Biochemist: What is the target?

Structural biologist: A DUF433 domain-containing protein from the Terrabacteria group, possibly just one domain of it. The site combines helical surfaces with neighboring loops and strands.

Biochemist: The target sequence is: MDAHPGIIFRPGPGGRRAGLPGGPDVWEVVRVLRDIEARDEAAIEKTAKLTGLAVYQARTAARYYQEFTNEVDAWIAEVDRQAEEAYPHRTAR

The starting nanobody is: QVQLVESGGGLVQPGRSLRLSCAASGYIGSWATRAWYRQAPGKQRELVASITSGGSTNYADSVKGRFTISRDNGKNTVYLQMNSLKPEDTAVYYCNVFGSDYWGQGTQVTVSS

Modelled complex:
């Protein structure tokens, strides 16, 4: 799968789950990245620091997200939906 | 509401061990990476250890070989075993689910003679 260097696919209840080899799934890295106020490379570097990833791994996740935005967003939404089902009166802040 | 509660902190002498626990009340997906962070006074919060859903671990260089993260299936709990403690390990330790607002209140670890 040379179209996605540095990405592996794991199975999951919603279908494939893109992830970093020996590391977290792309959706987890993207959640961190989206909360960072910095832009472009600075956001990637801060994401790497916060997740313990090498910068190239955080960049790989970001590039995958740019190409497969809907797929990754669907995973984030599924995680949020499952959290809501477990706590229907949850007050997120 | 997902709440995370850290416990197991305390005051210990250098070279001793502590085991931290992070219990969650509420749903945390089986595929979420769990992590321990720490923050010393006047410093930024730093990642100490993480463990993925598949069991892969990552450690800060400063704790490699001394700390071990683990997770307990069924108890919704993550542990940090801290051996060979040093004064520079003094900090408030927090657990977190990667990329979320779900943080514990923290547990103080103080390593001092």

How do they meet?

Structural biologist: All structures and binding effects here are computed, not measured. Numbering runs sequentially along each chain, not by an antibody scheme. In the binder's CDR1, Trp31 lies against target Pro13, Trp27, Val79 and Gln82, while Thr33 hydrogen-bonds to target Glu28. CDR2 meets the target's Gly22 and Gly23, and Phe98 in CDR3 rests on target Pro24 and Thr51. Framework residues Tyr37 and Leu47 reach target Leu50 and Thr51.

Biochemist: What does Ala32Leu + Gly99Arg do to the binder?

Structural biologist: It is expected to reduce affinity. Ala32 in CDR1 grazes target Glu28, and Gly99 in CDR3 skims target Arg31, Val32 and Asp35. The larger residues may crowd the interface, but the variant cannot be placed reliably. The starting design remains the current lead.

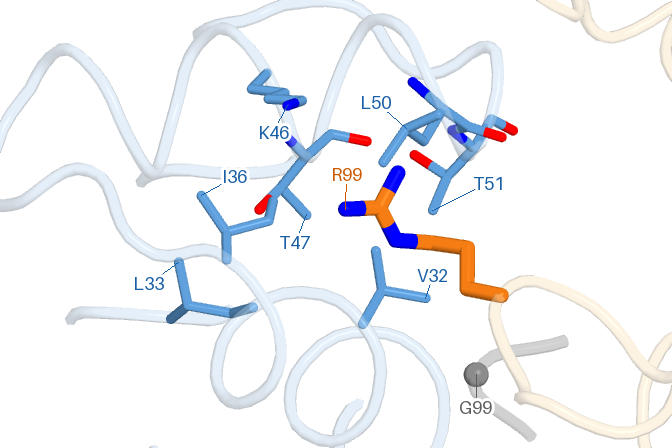
Gly99Arg near target Val32, Ile36 and Leu50, overlaid on the earlier pose, with the old side chain gray, the new orange and target residues blue. These views use one predicted model apiece and draw its polar contacts as dashes; the text counts only contacts that most of the models share.

Biochemist: And Thr33His?

Structural biologist: Computed binding goes down. Thr33 hydrogen-bonds to target Glu28 through both backbone and side chain. A bulkier imidazole may not fit that geometry, though the variant's pose is uncertain.

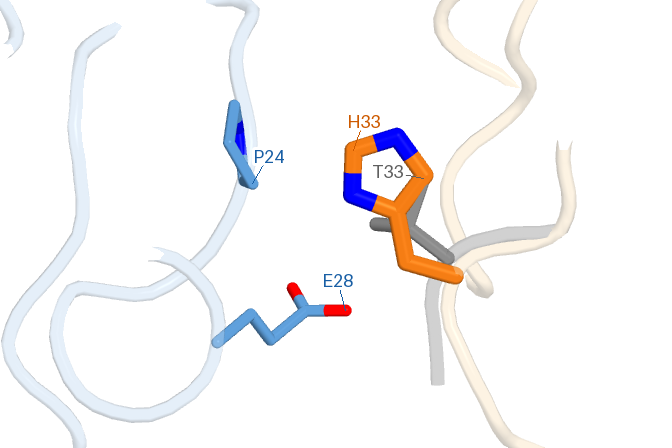
Thr33His beside target Pro24 and Glu28, overlaid on the earlier pose.

Biochemist: What about Thr52Ile + Gly99Asn?

Structural biologist: The pair is predicted to be deleterious. Thr52 in CDR2 sits against target Gly23. Isoleucine trades its hydroxyl for hydrocarbon bulk, and asparagine adds an amide in CDR3. Without a dependable pose, neither can be singled out.

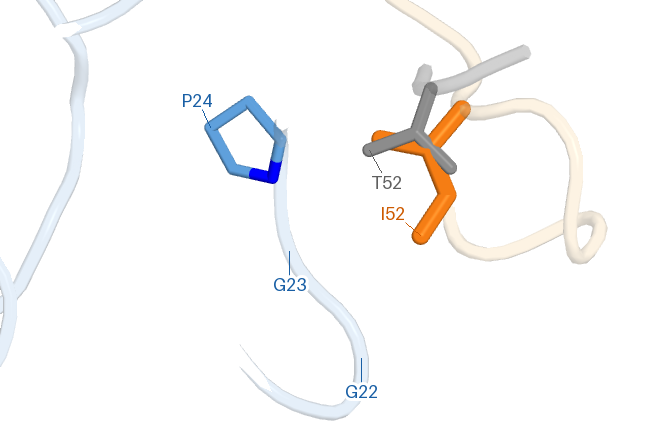
Thr52Ile beside target Gly22, Gly23 and Pro24.

Biochemist: How does Tyr27Ser fare?

Structural biologist: It is predicted to be neutral, so the current lead stays. Tyr27 in CDR1 hydrogen-bonds to target Gln82 and leans on it and Ala86. Serine keeps none of that, but binder Ile28 now reaches target Val79, perhaps compensating.

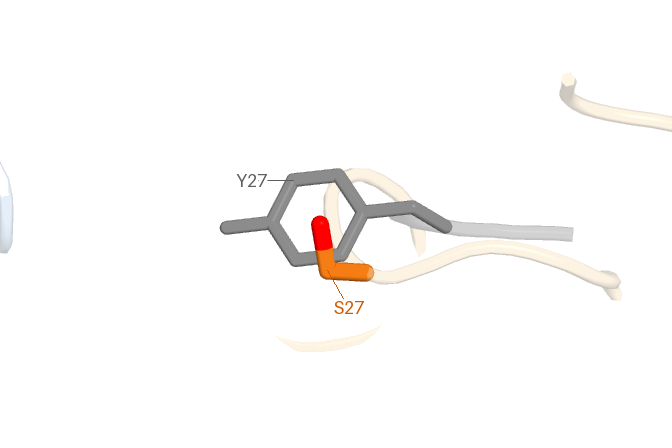
Tyr27Ser, with the old binder overlaid on the new pose and no target residue near enough to draw.

Biochemist: And Gly54Asp + Gly99Ser?

Structural biologist: This is expected to enhance affinity, and becomes the current lead. Gly54 in CDR2 has no lasting contact, whereas aspartate forms a salt bridge with target Arg10. Ser99 settles against target Arg31, and binder Phe98 gains contact with target Glu28. The charge pairing looks helpful, but this variant cannot apportion credit.

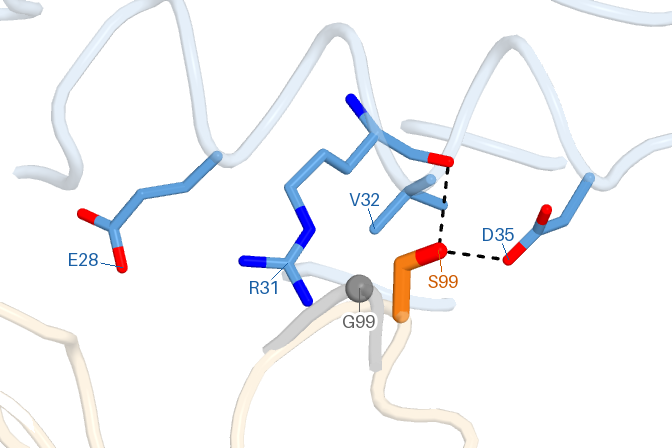
Gly99Ser among target Glu28, Arg31, Val32 and Asp35.

Biochemist: What does Asp101Arg do?

Structural biologist: Computed binding goes up, and the edit is carried forward. Asp101 in CDR3 holds nothing steadily. Arginine's long, positive side chain lies against target Asp35 and makes a salt bridge, the likely source of the gain. Binder Tyr37 also closes onto target Leu50, while binder Trp31 loses its packing with target Gln82.

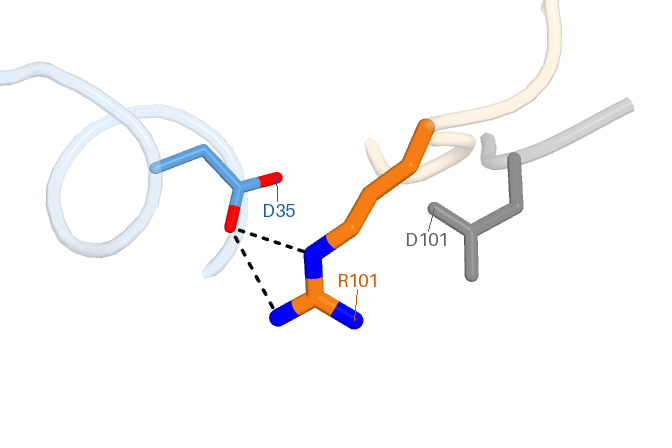
Asp101Arg beside target Asp35.

Biochemist: How about Ser99Leu + Ser100Val?

Structural biologist: That is computed to be strongly unfavorable. In the current lead, Ser99 touches and hydrogen-bonds to target Arg31, while Ser100 has no stable partner. Two hydrophobic side chains may suit this polar spot poorly, but no trustworthy pose emerges.

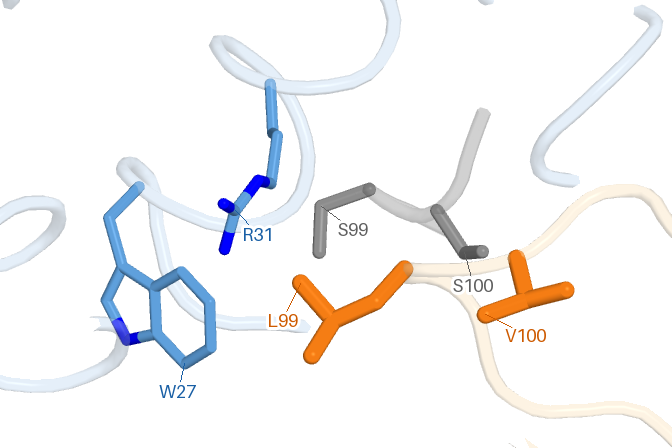
Ser99Leu + Ser100Val near target Trp27 and Arg31.

Biochemist: And Tyr27Gly + Phe98Gln?

Structural biologist: Computed binding falls sharply. Glycine gives up tyrosine's contacts with target Gln82, Ala83 and Ala86. Gln98 still meets target Thr51 and hydrogen-bonds to its backbone, but loses target Pro24, and binder Leu47 comes off Thr51. Since serine is tolerated at 27, I suspect the missing phenyl ring, although glycine could also loosen CDR1.

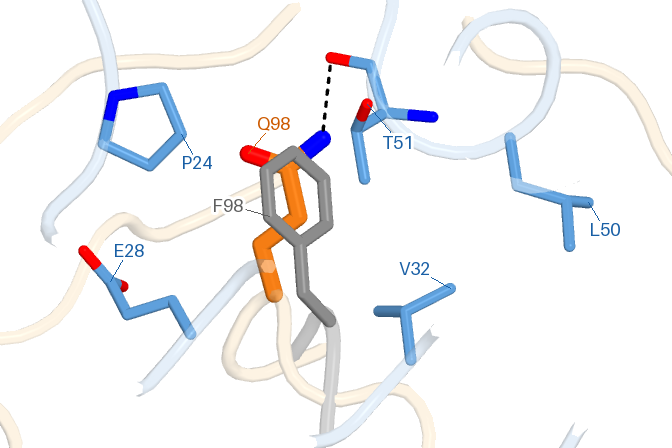
Phe98Gln among target Pro24, Val32, Leu50 and Thr51.

Biochemist: What happens with Thr52Asp + Phe98Pro?

Structural biologist: It is expected to reduce affinity greatly. Aspartate brings a charge to where Thr52 meets target Gly23, and proline removes the ring spanning target Pro24 and Thr51 while constraining CDR3. Either could hurt, and the variant's placement is unresolved.

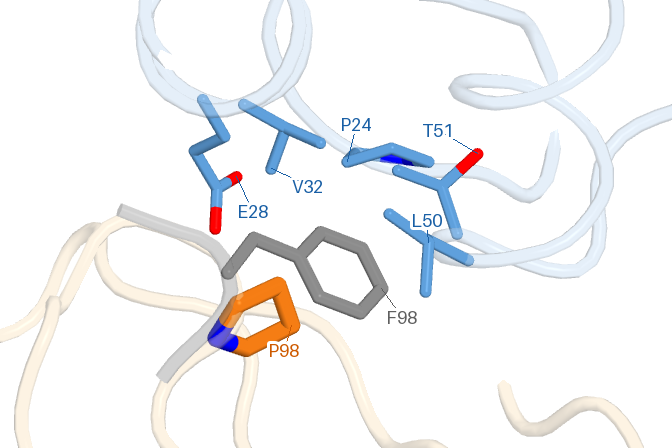
Phe98Pro near target Pro24, Glu28 and Thr51.

Biochemist: And Asn58Gln?

Structural biologist: The edit is computed to be favorable and joins the current lead. Asn58 in CDR2 hydrogen-bonds to the backbone of target Gly52. Glutamine, one methylene longer, bonds to the backbone of target Thr51 instead and rests against Gly52. The extra reach may give a closer fit.

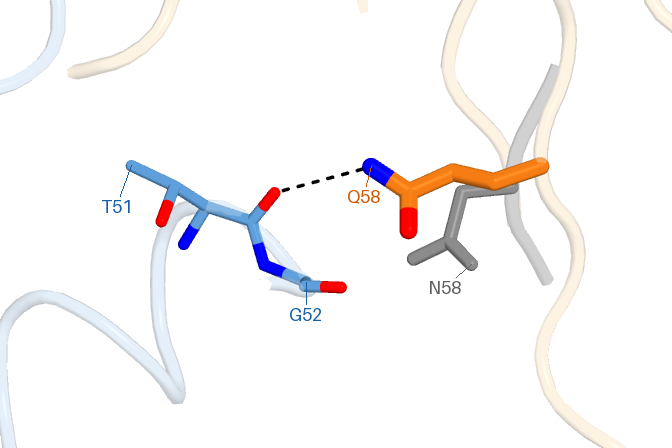
Asn58Gln beside target Thr51 and Gly52.

Biochemist: What about Tyr27Arg?

Structural biologist: It is predicted to be deleterious. Tyrosine lies against target Gln82, whereas arginine only brushes target Ala86. Lost packing alone is a weak explanation, given the neutral serine variant, so a long, charged side chain without a partner may carry its own cost.

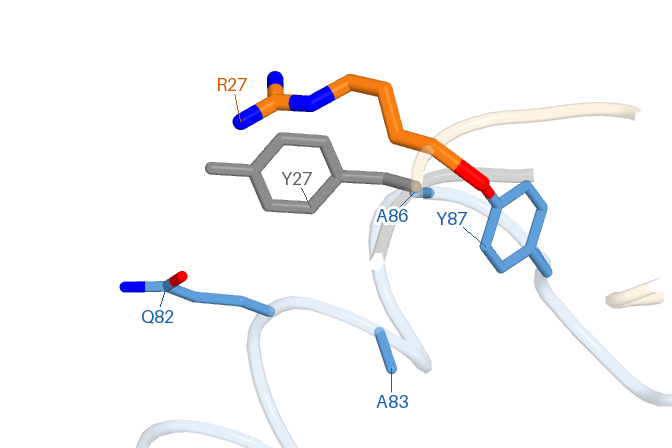
Tyr27Arg near target Gln82, Ala83, Ala86 and Tyr87.

Biochemist: And Ser53Ala?

Structural biologist: Computed binding goes down. Ser53 in CDR2 hydrogen-bonds to target Arg17. Alanine lacks the hydroxyl and makes no lasting contact, which plausibly accounts for the drop.

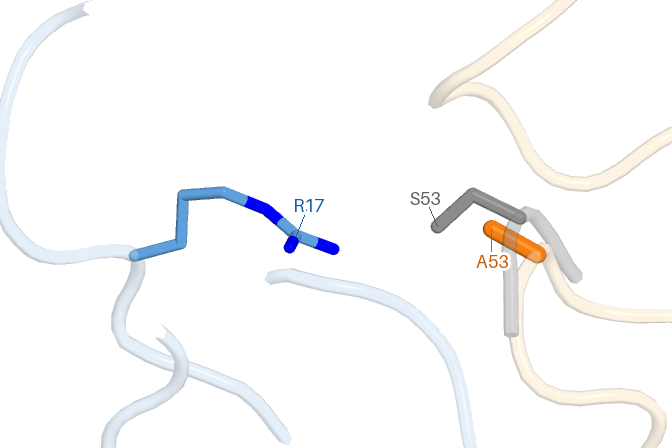
Ser53Ala beside target Arg17.

Biochemist: How does Ser100Asn do?

Structural biologist: It is expected to reduce affinity. Ser100 lightly touches target Val32, Asp35, Ile36 and Leu50, and asparagine keeps no steady contact. Yet binder Tyr27 gains target Ala83 and binder Ser99 gains target Arg31, so the contacts give no clear reason.

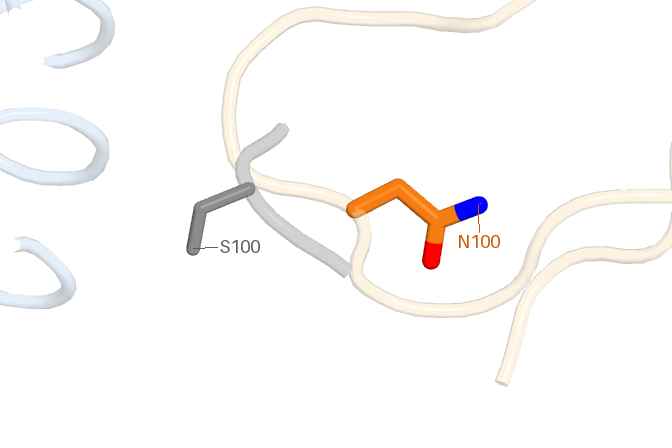
Ser100Asn, with the old binder overlaid on the new pose and no target residue near enough to draw.

Biochemist: And Asp54Asn?

Structural biologist: That is predicted to be strongly deleterious. The salt bridge to target Arg10 dwindles to a glancing contact. Asparagine has nearly aspartate's shape but no charge, so the negative charge appears to be what matters.

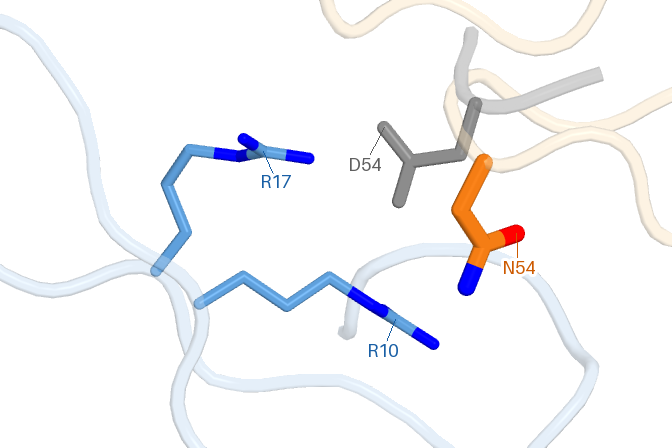
Asp54Asn near target Arg10 and Arg17.

Biochemist: What about Tyr27Arg + Gly29Ser?

Structural biologist: The pair is predicted to be beneficial, and both edits enter the current lead. Arg27 only skims target Gln82 and Ala83, but Ser29 in CDR1 meets target Val79, where glycine has no steady contact. Because Tyr27Arg alone is unfavorable in the same background, Ser29 appears responsible, at least alongside arginine. Binder Ser53 loses its hydrogen bond to target Arg17, so that bond seems dispensable here.

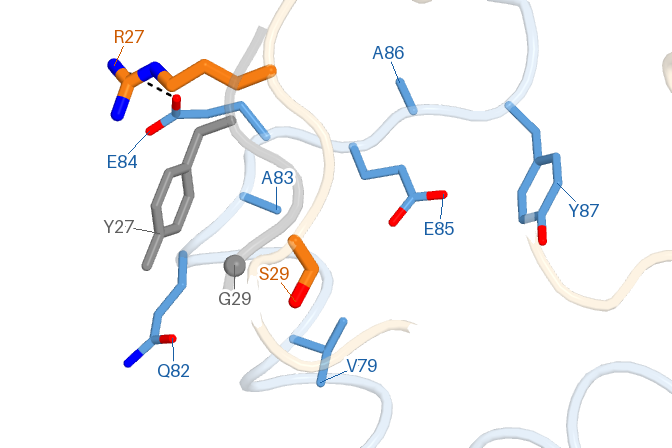
Tyr27Arg + Gly29Ser near target Val79, Gln82, Ala83 and Ala86.

Biochemist: And Ala32Ile + Ser99Phe?

Structural biologist: Computed binding drops steeply. Ala32 grazes target Trp27 and Glu28, and Ser99 now grazes target Val32 and Leu50. Both replacements press against target Trp27, with Phe99 also reaching target Arg31, but the binder shifts. Its Trp31 gains contact with target Trp27 and its Ser53 bonds to target Arg17 again. However, its Tyr37 loses packing with target Leu50, and its Arg101 nears the like-charged target Arg93. The added bulk seems to buy contacts at the expense of the overall fit.

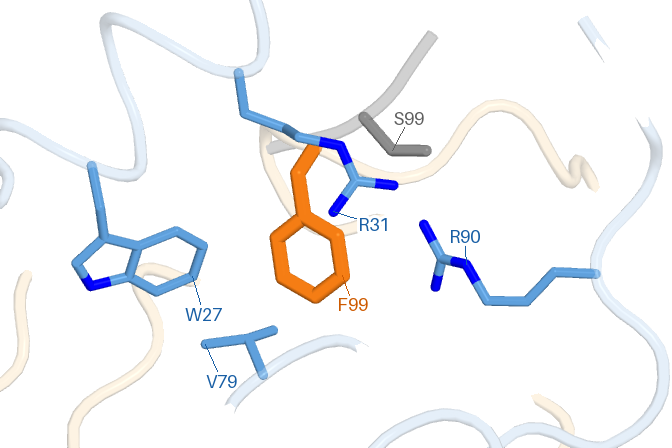
Ser99Phe near target Trp27 and Arg31, with the old binder overlaid on the new pose.

Biochemist: What does Ser100Asp do?

Structural biologist: It is computed to be highly unfavorable. Serine's light contacts with target Asp35, Ile36 and Leu50 disappear. As with asparagine, the larger side chain may fit poorly, and repulsion from Asp35 could add to the cost.

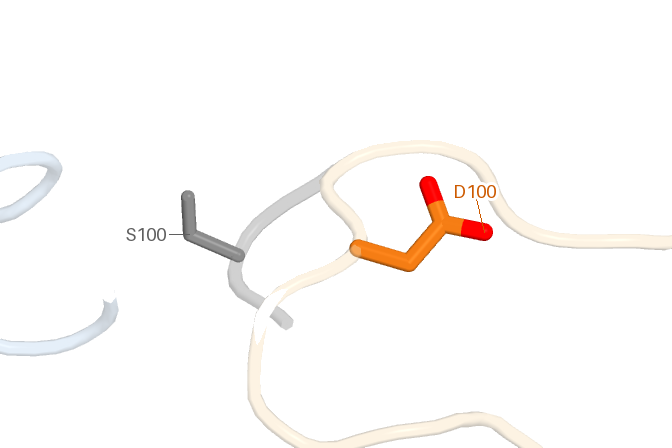
Ser100Asp, with the old binder overlaid on the new pose and no target residue near enough to draw.

Biochemist: And Arg101Ser?

Structural biologist: A large fall in computed binding follows. Short, uncharged serine cannot keep the salt bridge to target Asp35, and binder Tyr37 loses its packing with target Leu50. This mirrors Asp101Arg and supports the value of that charge pair.

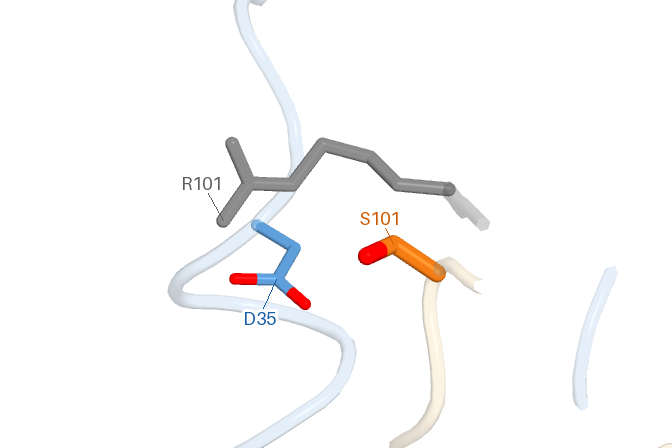
Arg101Ser beside target Asp35.

Biochemist: How about Ser99Tyr + Tyr102Pro?

Structural biologist: It is expected to reduce affinity substantially. Tyr99 lies against target Ile36 and Leu50, more firmly engaged than serine, while Pro102 loses a faint contact with target Arg90. The contacts do not explain such a loss, though the bulky ring or the proline could distort CDR3.

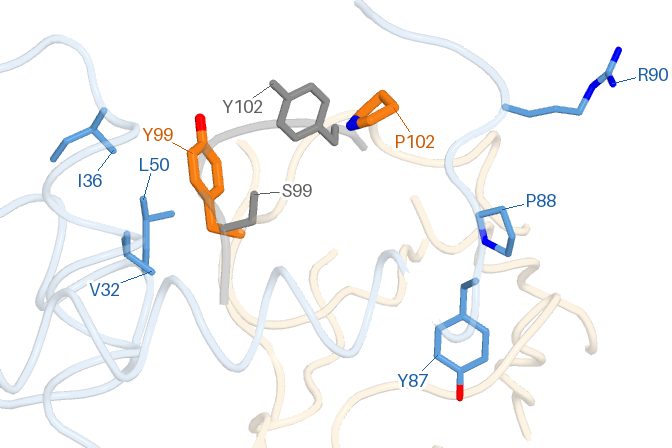
Ser99Tyr + Tyr102Pro near target Val32, Ile36, Leu50 and Arg90.

Biochemist: Which design comes out best overall?

Structural biologist: The one carrying Tyr27Arg + Gly29Ser + Gly54Asp + Asn58Gln + Gly99Ser + Asp101Arg. Its computed binding is far better than the start's, with moderate confidence in the interface. Its sequence is: QVQLVESGGGLVQPGRSLRLSCAASGRISSWATRAWYRQAPGKQRELVASITSDGSTQYADSVKGRFTISRDNGKNTVYLQMNSLKPEDTAVYYCNVFSSRYWGQGTQVTVSS

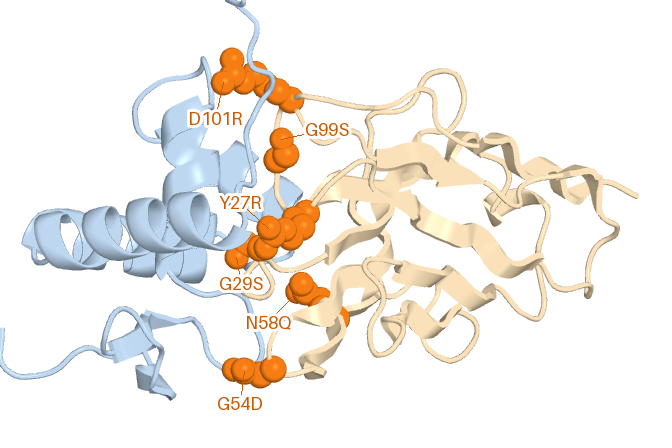
The final complex, with the target pale blue, the binder pale orange and side chains that differ from the start as orange spheres.

Biochemist: So what does this target want from a binder?

Structural biologist: The predictions most clearly favor two complementary charges: a negative side chain at binder position 54 for target Arg10, and a long, positive one at 101 for target Asp35.

They also favor keeping Thr33's compact hydroxyl for target Glu28 and, less certainly, Phe98's ring over target Pro24 and Thr51. Binder Trp31, never varied, covers target Pro13, Arg17, Trp75 and Val79, while binder Tyr37 and Leu47 hold target Leu50 and Thr51. Small polar residues suit binder positions 29, 52, 53 and 100. Glutamine is preferred to asparagine at 58, although its contacts do not persist in the final model, and position 27 needs no aromatic ring.

The predictions argue against neutralizing either salt bridge or placing asparagine or aspartate at 100. Bulk at 32 or 99 and proline in CDR3 also look best avoided, though that evidence comes only from paired edits.